Substitutions in a minibinder against a Bacillota N-acetyltransferase domain-containing protein

The target is an N-acetyltransferase domain-containing protein from Bacillota.

Target sequence: MSEVEKHSYDYYKKALCDGTHIAYLIFDGNCFVGTGGVSFFQVMPTYHNPSGKKAYIMNMYTRPDYRRKGIAYKTLDMLINDTKCKGITSISLEATAMGRPLYEKYGFVKMNDEMELLE

Starting binder sequence: DEEEAFEELEEELQAQLKKEAKGEKGRLDLVVQFAHFLIRFAEFFTPIPKRAGRGRKPTFLQVKVDKDTGDIYLVVVDDDD

The two are predicted to dock like this:
């Protein structure tokens, strides 16, 4: 069992239970079609985000033969609505080149000032 | 009946995961592992609900954990939106 699988089990079981992660699976009959999820976390409060609460969308996927049917957009919309229902408005993600048109269509914009320490 | 439906779903998911895991993009492997992980844990609590569709519309399922038992189960999300 890979290290990712062990950590994923521990994370998702806890986070799905306490509401710090929401996950959707999409099926067509018995055929797995796609997924999407959002993790909620808190950093220190700021003037622009007084609650400090943030949402990070990840694991967005749609099977290639089911793309261009609005499935990913609906998944994203459900995650965003769930996030807003929790009172969280700071929502971010890391876009792949393939996913960028979807996120831009929804209203996401590129962030210019975030930096990552690389090895 | 419910076990049979879940086994069919698992077989299809396993085939999809194997196909996608051999993809050239590492990000796809992570997404496939996430879906595989959730499906395996859902098998402990709730079978995938059966749905009589009027046309083939994808079914959206939310993953949940029973607070009392810790079991992972799936809930159909209303698709009349």
């Amino acid at each position: 069992m890979s290290e990712v699988e062990k950590h994923s089990y521990d994370y998702y079981k806890k986070a799905l239970c306490d509401g710090t992660h929401i996950a959707y699976l999409i099926f067509d009959g018995n055929c797995f079609v796609g997924t999407g999820g959002v993790s909620f976390f808190q950093v220190m409060p700021t003037y622009h985000n007084p609650s400090g609460k943030k949402a990070y969308i990840m694991n967005m996927y749609t099977r290639p033969d089911y793309r261009r049917k609005g499935i990913a957009y609906k998944t994203l919309d459900m995650l965003i609505n769930d996030t807003k229902c929790k009172g969280i408005t700071s929502i971010s993600l890391e876009a792949t080149a393939m996913g960028r048109p979807l996120y831009e269509k929804y209203g996401f914009v590129k962030m210019n000032d975030e930096m990552e320490l690389l090895e | 009946d419910e076990e049979e439906a879940f086994e069919e779903l698992e077989e299809e998911l396993q085939a999809q995961l194997k196909k996608e895991a051999k993809g050239e993009k590492g990000r796809l492997d992570l997404v496939v592992q996430f879906a595989h992980f959730l499906i395996r844990f859902a098998e402990f609590f709730t079978p995938i609900p059966k749905r009589a569709g009027r046309g083939r519309k994808p079914t959206f399922l939310q993953v949940k954990v029973d607070k009392d038992t810790g079991d992972i189960y799936l809930v159909v999300v209303d698709d009349d939106d």

All structures and binding changes described here are computational predictions, not measurements.

1. The mutant L30E/F34N/I48L is predicted to boost binding over the starting design and becomes the baseline. In binder helix 2, N34 keeps the contact with target N59 but gives up those with Y12 and T35. Loop residue L48 newly reaches target F27, while position 30 makes no lasting contact before or after. The added hydrophobic contact may help, but no substitution is tested alone.

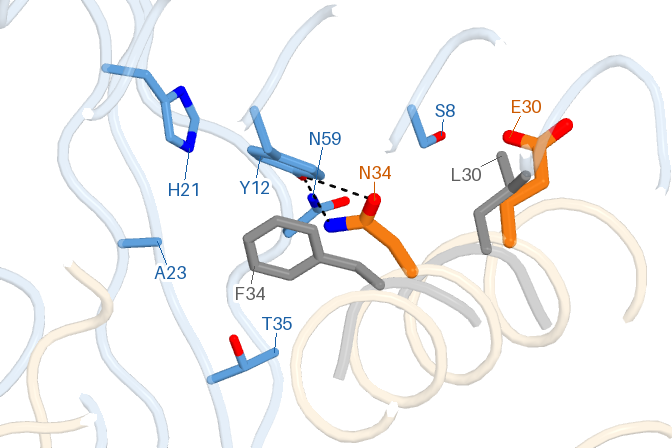
F34N and L30E with target Y12, T35 and N59, showing old side chains in gray, new ones in orange and target residues in blue. Throughout, dashed lines are the polar contacts of just the one model drawn; the text follows the consensus of the predictions, so the two can differ.

2. Q16Y/A35Y/T59S is predicted to diminish binding and is dropped. In helix 1, Y16 loses the hydrogen bond to the target F32 backbone. In helix 2, Y35 leaves target F32 and reaches Y12, H21, A23 and N59, hydrogen-bonding to H21. Strand residue S59 preserves backbone pairing with target F27. The binder shifts, suggesting that the added bulk does not fit its earlier placement.

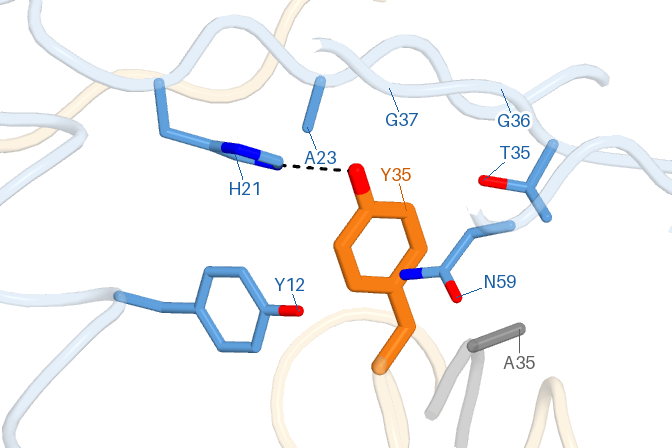
A35Y with target Y12, H21, A23, T35 and N59.

3. Diminished binding is also predicted for N34S/A35Q/L74F, so the baseline stands. S34 hydrogen-bonds to target N59, Q35 trades target F32 for Y61, and F74 in strand 2 settles against target L25. However, the binder moves, and its L28, V31 and V32 all lose target Y61, which may outweigh the gains.

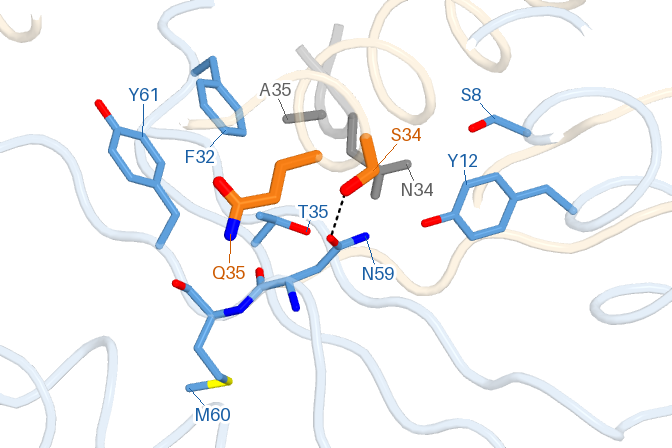
A35Q and N34S with target F32, T35, N59 and Y61.

4. Pairing E8T with A35K is predicted to diminish binding, and neither is kept. Position 8 loses only a glancing contact with target N30. Where A35 rested against target F32 and T35, K35 finds no stable partner, and the binder shifts. A long, charged side chain probably suits this largely nonpolar spot poorly.

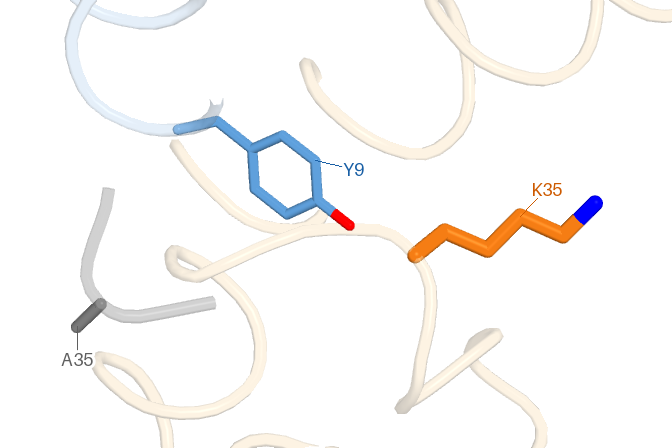
A35K with target Y9, the old binder superimposed on the new pose.

5. The mutant E12S/I72L/L74N is predicted to diminish binding and is set aside. In strand 2, I72 lay against target Y9 and K13, whereas L72 only grazes K13 and L16, suggesting that side-chain branching matters here. S12 loses faint contacts with target N30 and C31, and position 74 stays marginal to target L25. Binder R40 also loses its salt bridge to target E5.

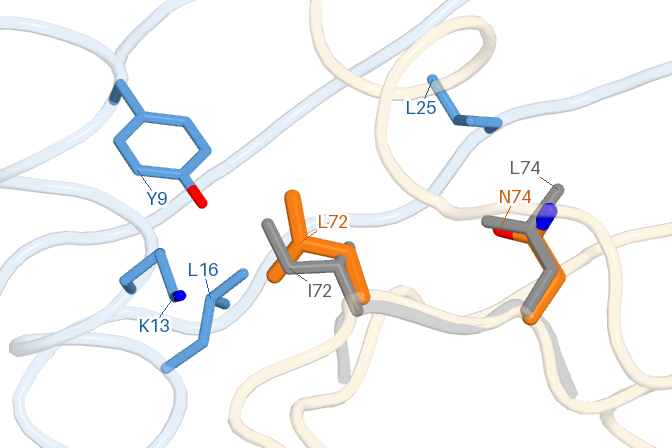
I72L and L74N with target Y9, K13, L16 and L25.

6. E24V/L38M/L61I is predicted to diminish binding, leaving the baseline unchanged. In helix 2, M38 retains target Y12 but loses L25, perhaps because flexible methionine fills the space less well than leucine. I61 reproduces the old contacts with target L25 and F27, and loop position 24 stays unengaged. The binder repositions, and its I39 loses target F27.

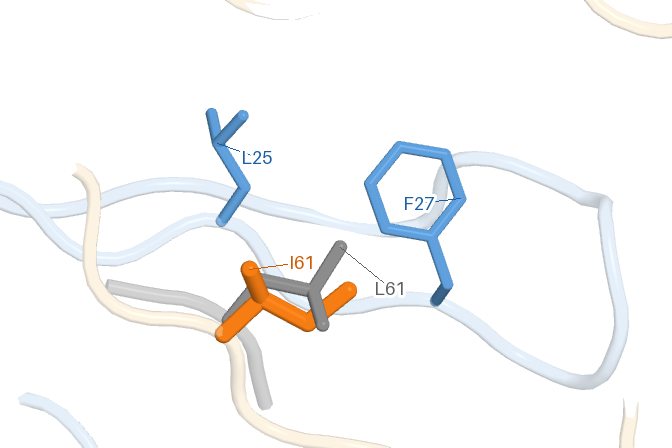
L61I with target L25 and F27.

7. Together, V32L, F60W and L61V are predicted to boost binding, and all join the baseline. In strand 1, W60 keeps the contacts with target I26, K74 and M78, adds I71 and hydrogen-bonds to T75. L32 still meets target Y61, and V61 still engages target L25 and F27. The broad indole ring and its NH donor offer a plausible explanation, though helix 1 also gains contacts with target F27, N30 and C31.

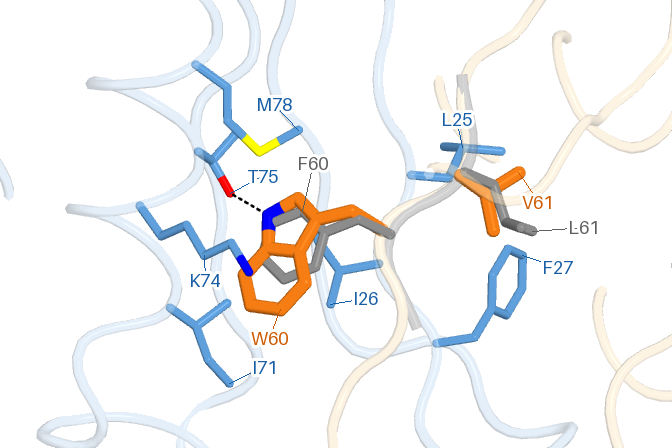
F60W and L61V with target L25, I26, F27, I71, K74, T75 and M78.

8. R40K/F41G is predicted to diminish binding and is discarded. In helix 2, F41 covered E5, S8, Y9 and Y12 along a target helix, and glycine leaves no side chain to do so. K40 keeps the positive charge but not the salt bridge to target E5. Either loss could be responsible.

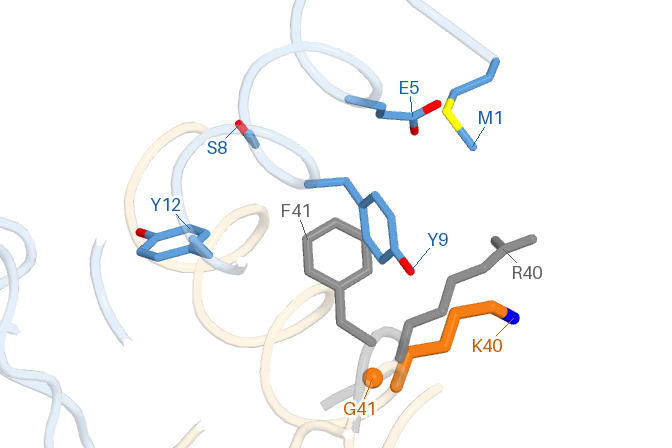
F41G and R40K with target E5, S8, Y9 and Y12.

9. For L38F/R51S, the prediction is diminished binding, and the baseline holds. F38 adds target A23 and L25 to the existing Y12 contact, while loop position 51 brushes target G29 instead of N30. In helix 1, however, E12 loses its hydrogen bond to target N30 and L13 loses target F27 and C31. The local gain may come at the expense of fit elsewhere.

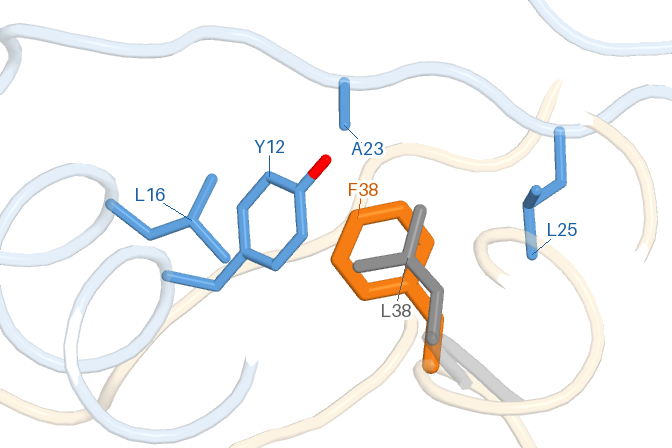
L38F with target Y12, L16, A23 and L25.

10. R40H/F41L/R51K is predicted to diminish binding sharply and is not retained. H40 forms no salt bridge to target E5, and L41 holds only target Y9, releasing E5, S8 and Y12. K51 loses a marginal contact with target N30. Hydrophobicity alone may be insufficient at position 41, although the salt bridge is again lost alongside the ring.

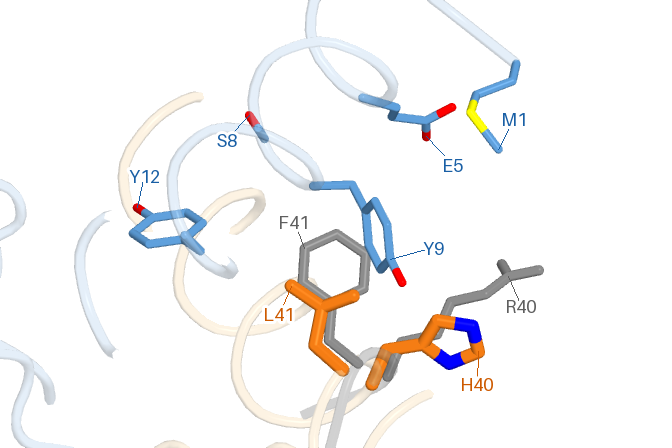
F41L and R40H with target E5, S8, Y9 and Y12.

11. The combination Q16Y/V31T/R51E is predicted to diminish binding and is dropped. Y16 exchanges the hydrogen bond to the target F32 backbone for one to Y61, and leans on target R63. T31 retains target N59 and Y61, and E51 has no lasting contact. Binder E12 and L13 lose their contacts with target N30, F27 and C31, so glutamine may seat helix 1 better than tyrosine does.

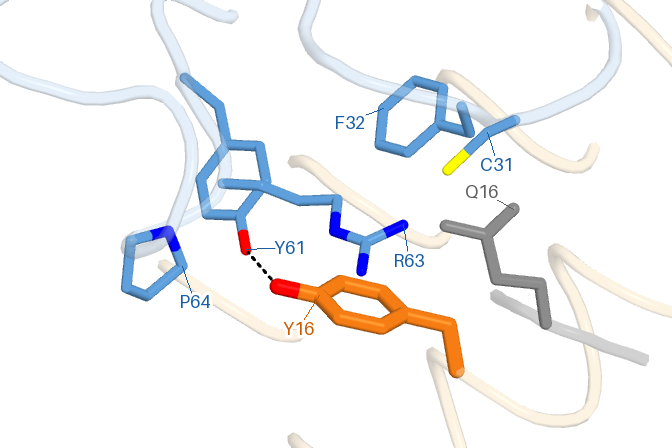
Q16Y with target F32, Y61 and R63.

12. Q16D/L32I/A35E is predicted to diminish binding greatly, so the baseline remains. D16 gives up target F32 for a salt bridge with R63, and I32 keeps target Y61. E35 touches target T35 and Y61 as well as F32, but the binder is displaced. Every mutant that enlarges A35 has shifted and fared worse, which suggests limited room there, although each carries other substitutions.

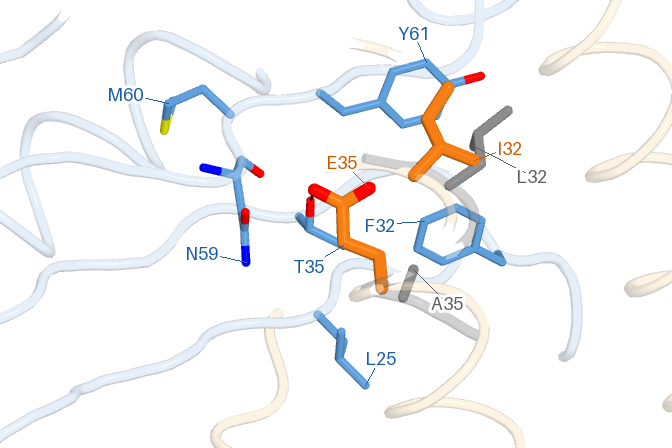
A35E and L32I with target F32, T35 and Y61.

13. Strongly diminished binding is predicted for E20M/F37G, which is discarded. M20 in helix 1 loses the salt bridge to target R63, G37 in helix 2 loses the ring's contacts with target V4, E5 and S8, and the binder moves. Besides removing contact surface, glycine may destabilize the helix.

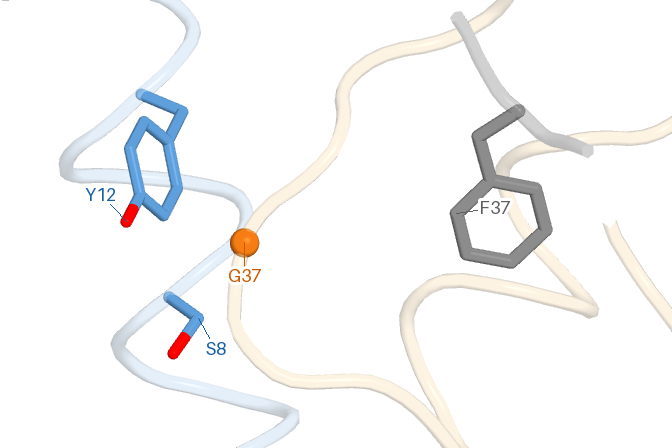
F37G with target S8 and Y12, the old binder superimposed on the new pose.

14. The mutant E20L/F41Y is predicted to boost binding and becomes the baseline. Y41 keeps an aromatic ring against target S8, Y9 and Y12 and adds hydrogen bonds to the backbone of target E5 and Y9. L20 replaces the salt bridge with nonpolar contacts to target F32 and R63. Both may contribute, and a negative charge at position 20 appears dispensable.

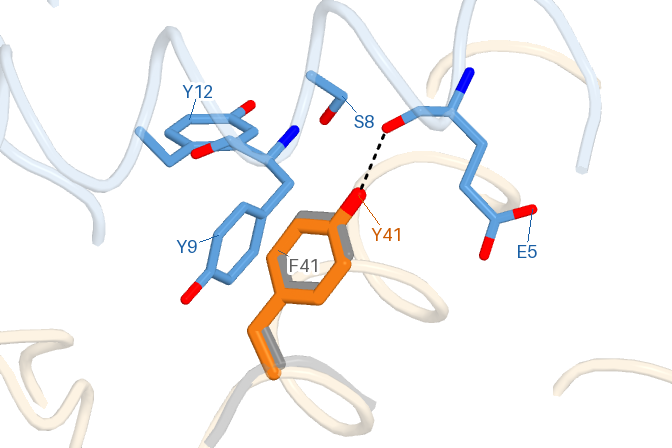
F41Y with target E5, S8, Y9 and Y12.

15. F37M/I39L/I72V is predicted to diminish binding markedly and is set aside. M37 keeps target E5 and S8 but exchanges V4 for Y9. L39 loses target L25, and V72 loses target Y9 and K13. Binder R40 and Y41 also lose their polar links to target E5. All three replacements are hydrophobic, so shape and reach probably underlie the decline.

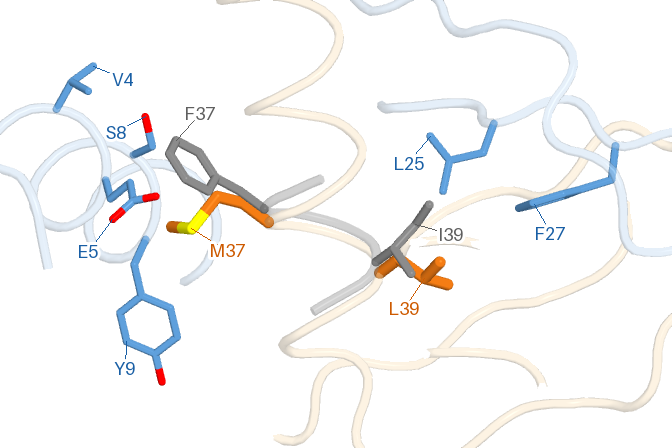
F37M and I39L with target V4, E5, S8, Y9 and L25.

16. With R40M/Y41Q, binding is predicted to diminish steeply, and the baseline is kept. Neutral M40 cannot form the salt bridge to target E5. Q41 touches only target Y9, without the tyrosine's hydrogen bonds to the backbone. A flexible amide seems a poor replacement for the ring, though its effect cannot be separated from that of R40M.

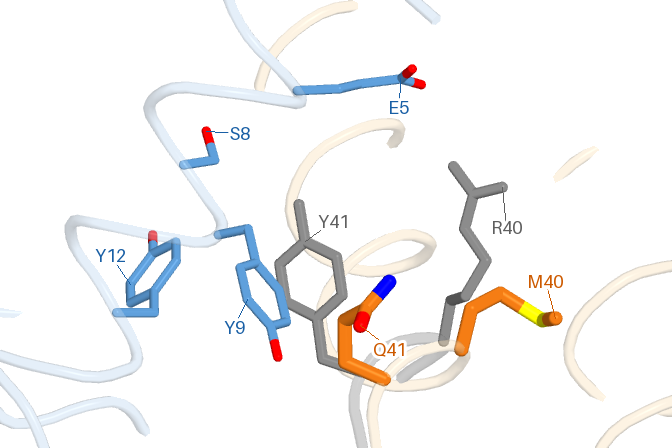
Y41Q and R40M with target E5, S8, Y9 and Y12.

17. V31A/V65I is predicted to boost binding and is carried forward. In strand 1, the longer I65 reaches target K13 in addition to L16 and C17. In helix 2, A31 keeps target N59 but releases Y61. Binder E24 now meets target Y61 and forms a salt bridge with R67, while binder L32 gains target F32. The smaller alanine may let these residues settle, and isoleucine may fill its site better.

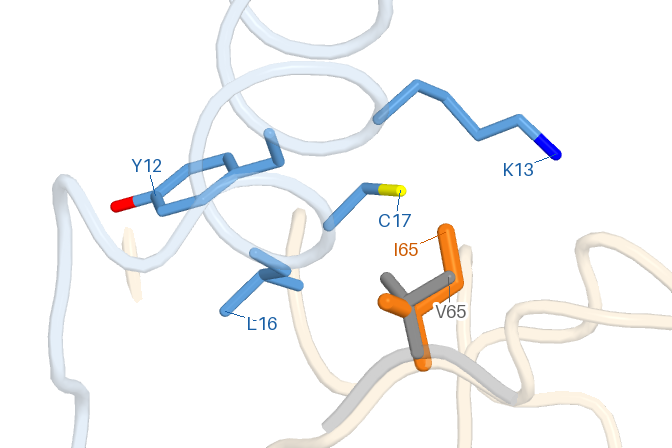
V65I with target Y12, K13, L16 and C17.

The best design overall is mutant 17, which is predicted to bind far better than the starting design. It carries E20L, L30E, V31A, V32L, F34N, F41Y, I48L, F60W, L61V and V65I.

Final binder sequence: DEEEAFEELEEELQAQLKKLAKGEKGRLDEALQNAHFLIRYAEFFTPLPKRAGRGRKPTWVQVKIDKDTGDIYLVVVDDDD

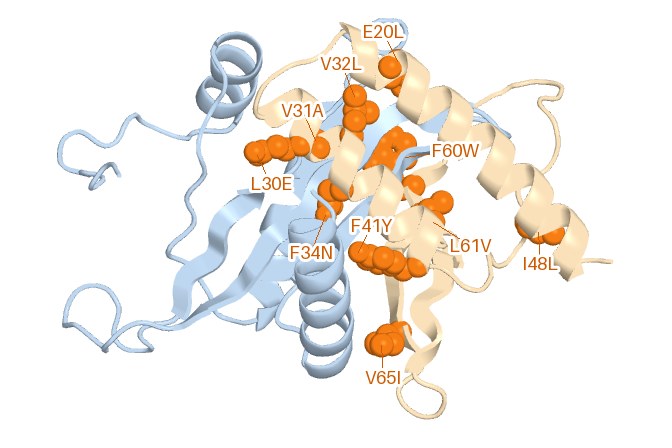
The final complex, with the target in pale blue, the binder in pale orange and side chains that differ from the start as orange spheres.

Because every mutant combines substitutions, the preferences at single positions are inferences. The predictions favor a binder strand whose residues 59, 61 and 63 pair with the backbone of target F27, L25 and A23. On that strand, they favor tryptophan at 60, lying against target I26, I71, K74 and M78 and hydrogen-bonding to T75. Isoleucines at binder positions 65 and 72 suit the surface around target K13 and L16.

In helix 2, the predictions favor aromatic F37 and Y41 along the target helix spanning E5 to Y12, with R40 pairing with target E5. Branched L38 and I39 meet target Y12 and L25, respectively. Near target F32, N59 and Y61, the favored binder residues are small A31 and A35, nonpolar L32 and polar N34. In helix 1, they are Q16, which hydrogen-bonds to the target backbone, and L13 and L20 against target F32.

The predictions disfavor large or charged residues at binder position 35, tyrosine or aspartate at 16, loss of the ring at 37, and joint removal of R40 and the ring at 41. Even conservative hydrophobic exchanges at 38, 39 and 72 accompany weaker predicted binding, and extra contacts at one position often fail to pay when others are lost.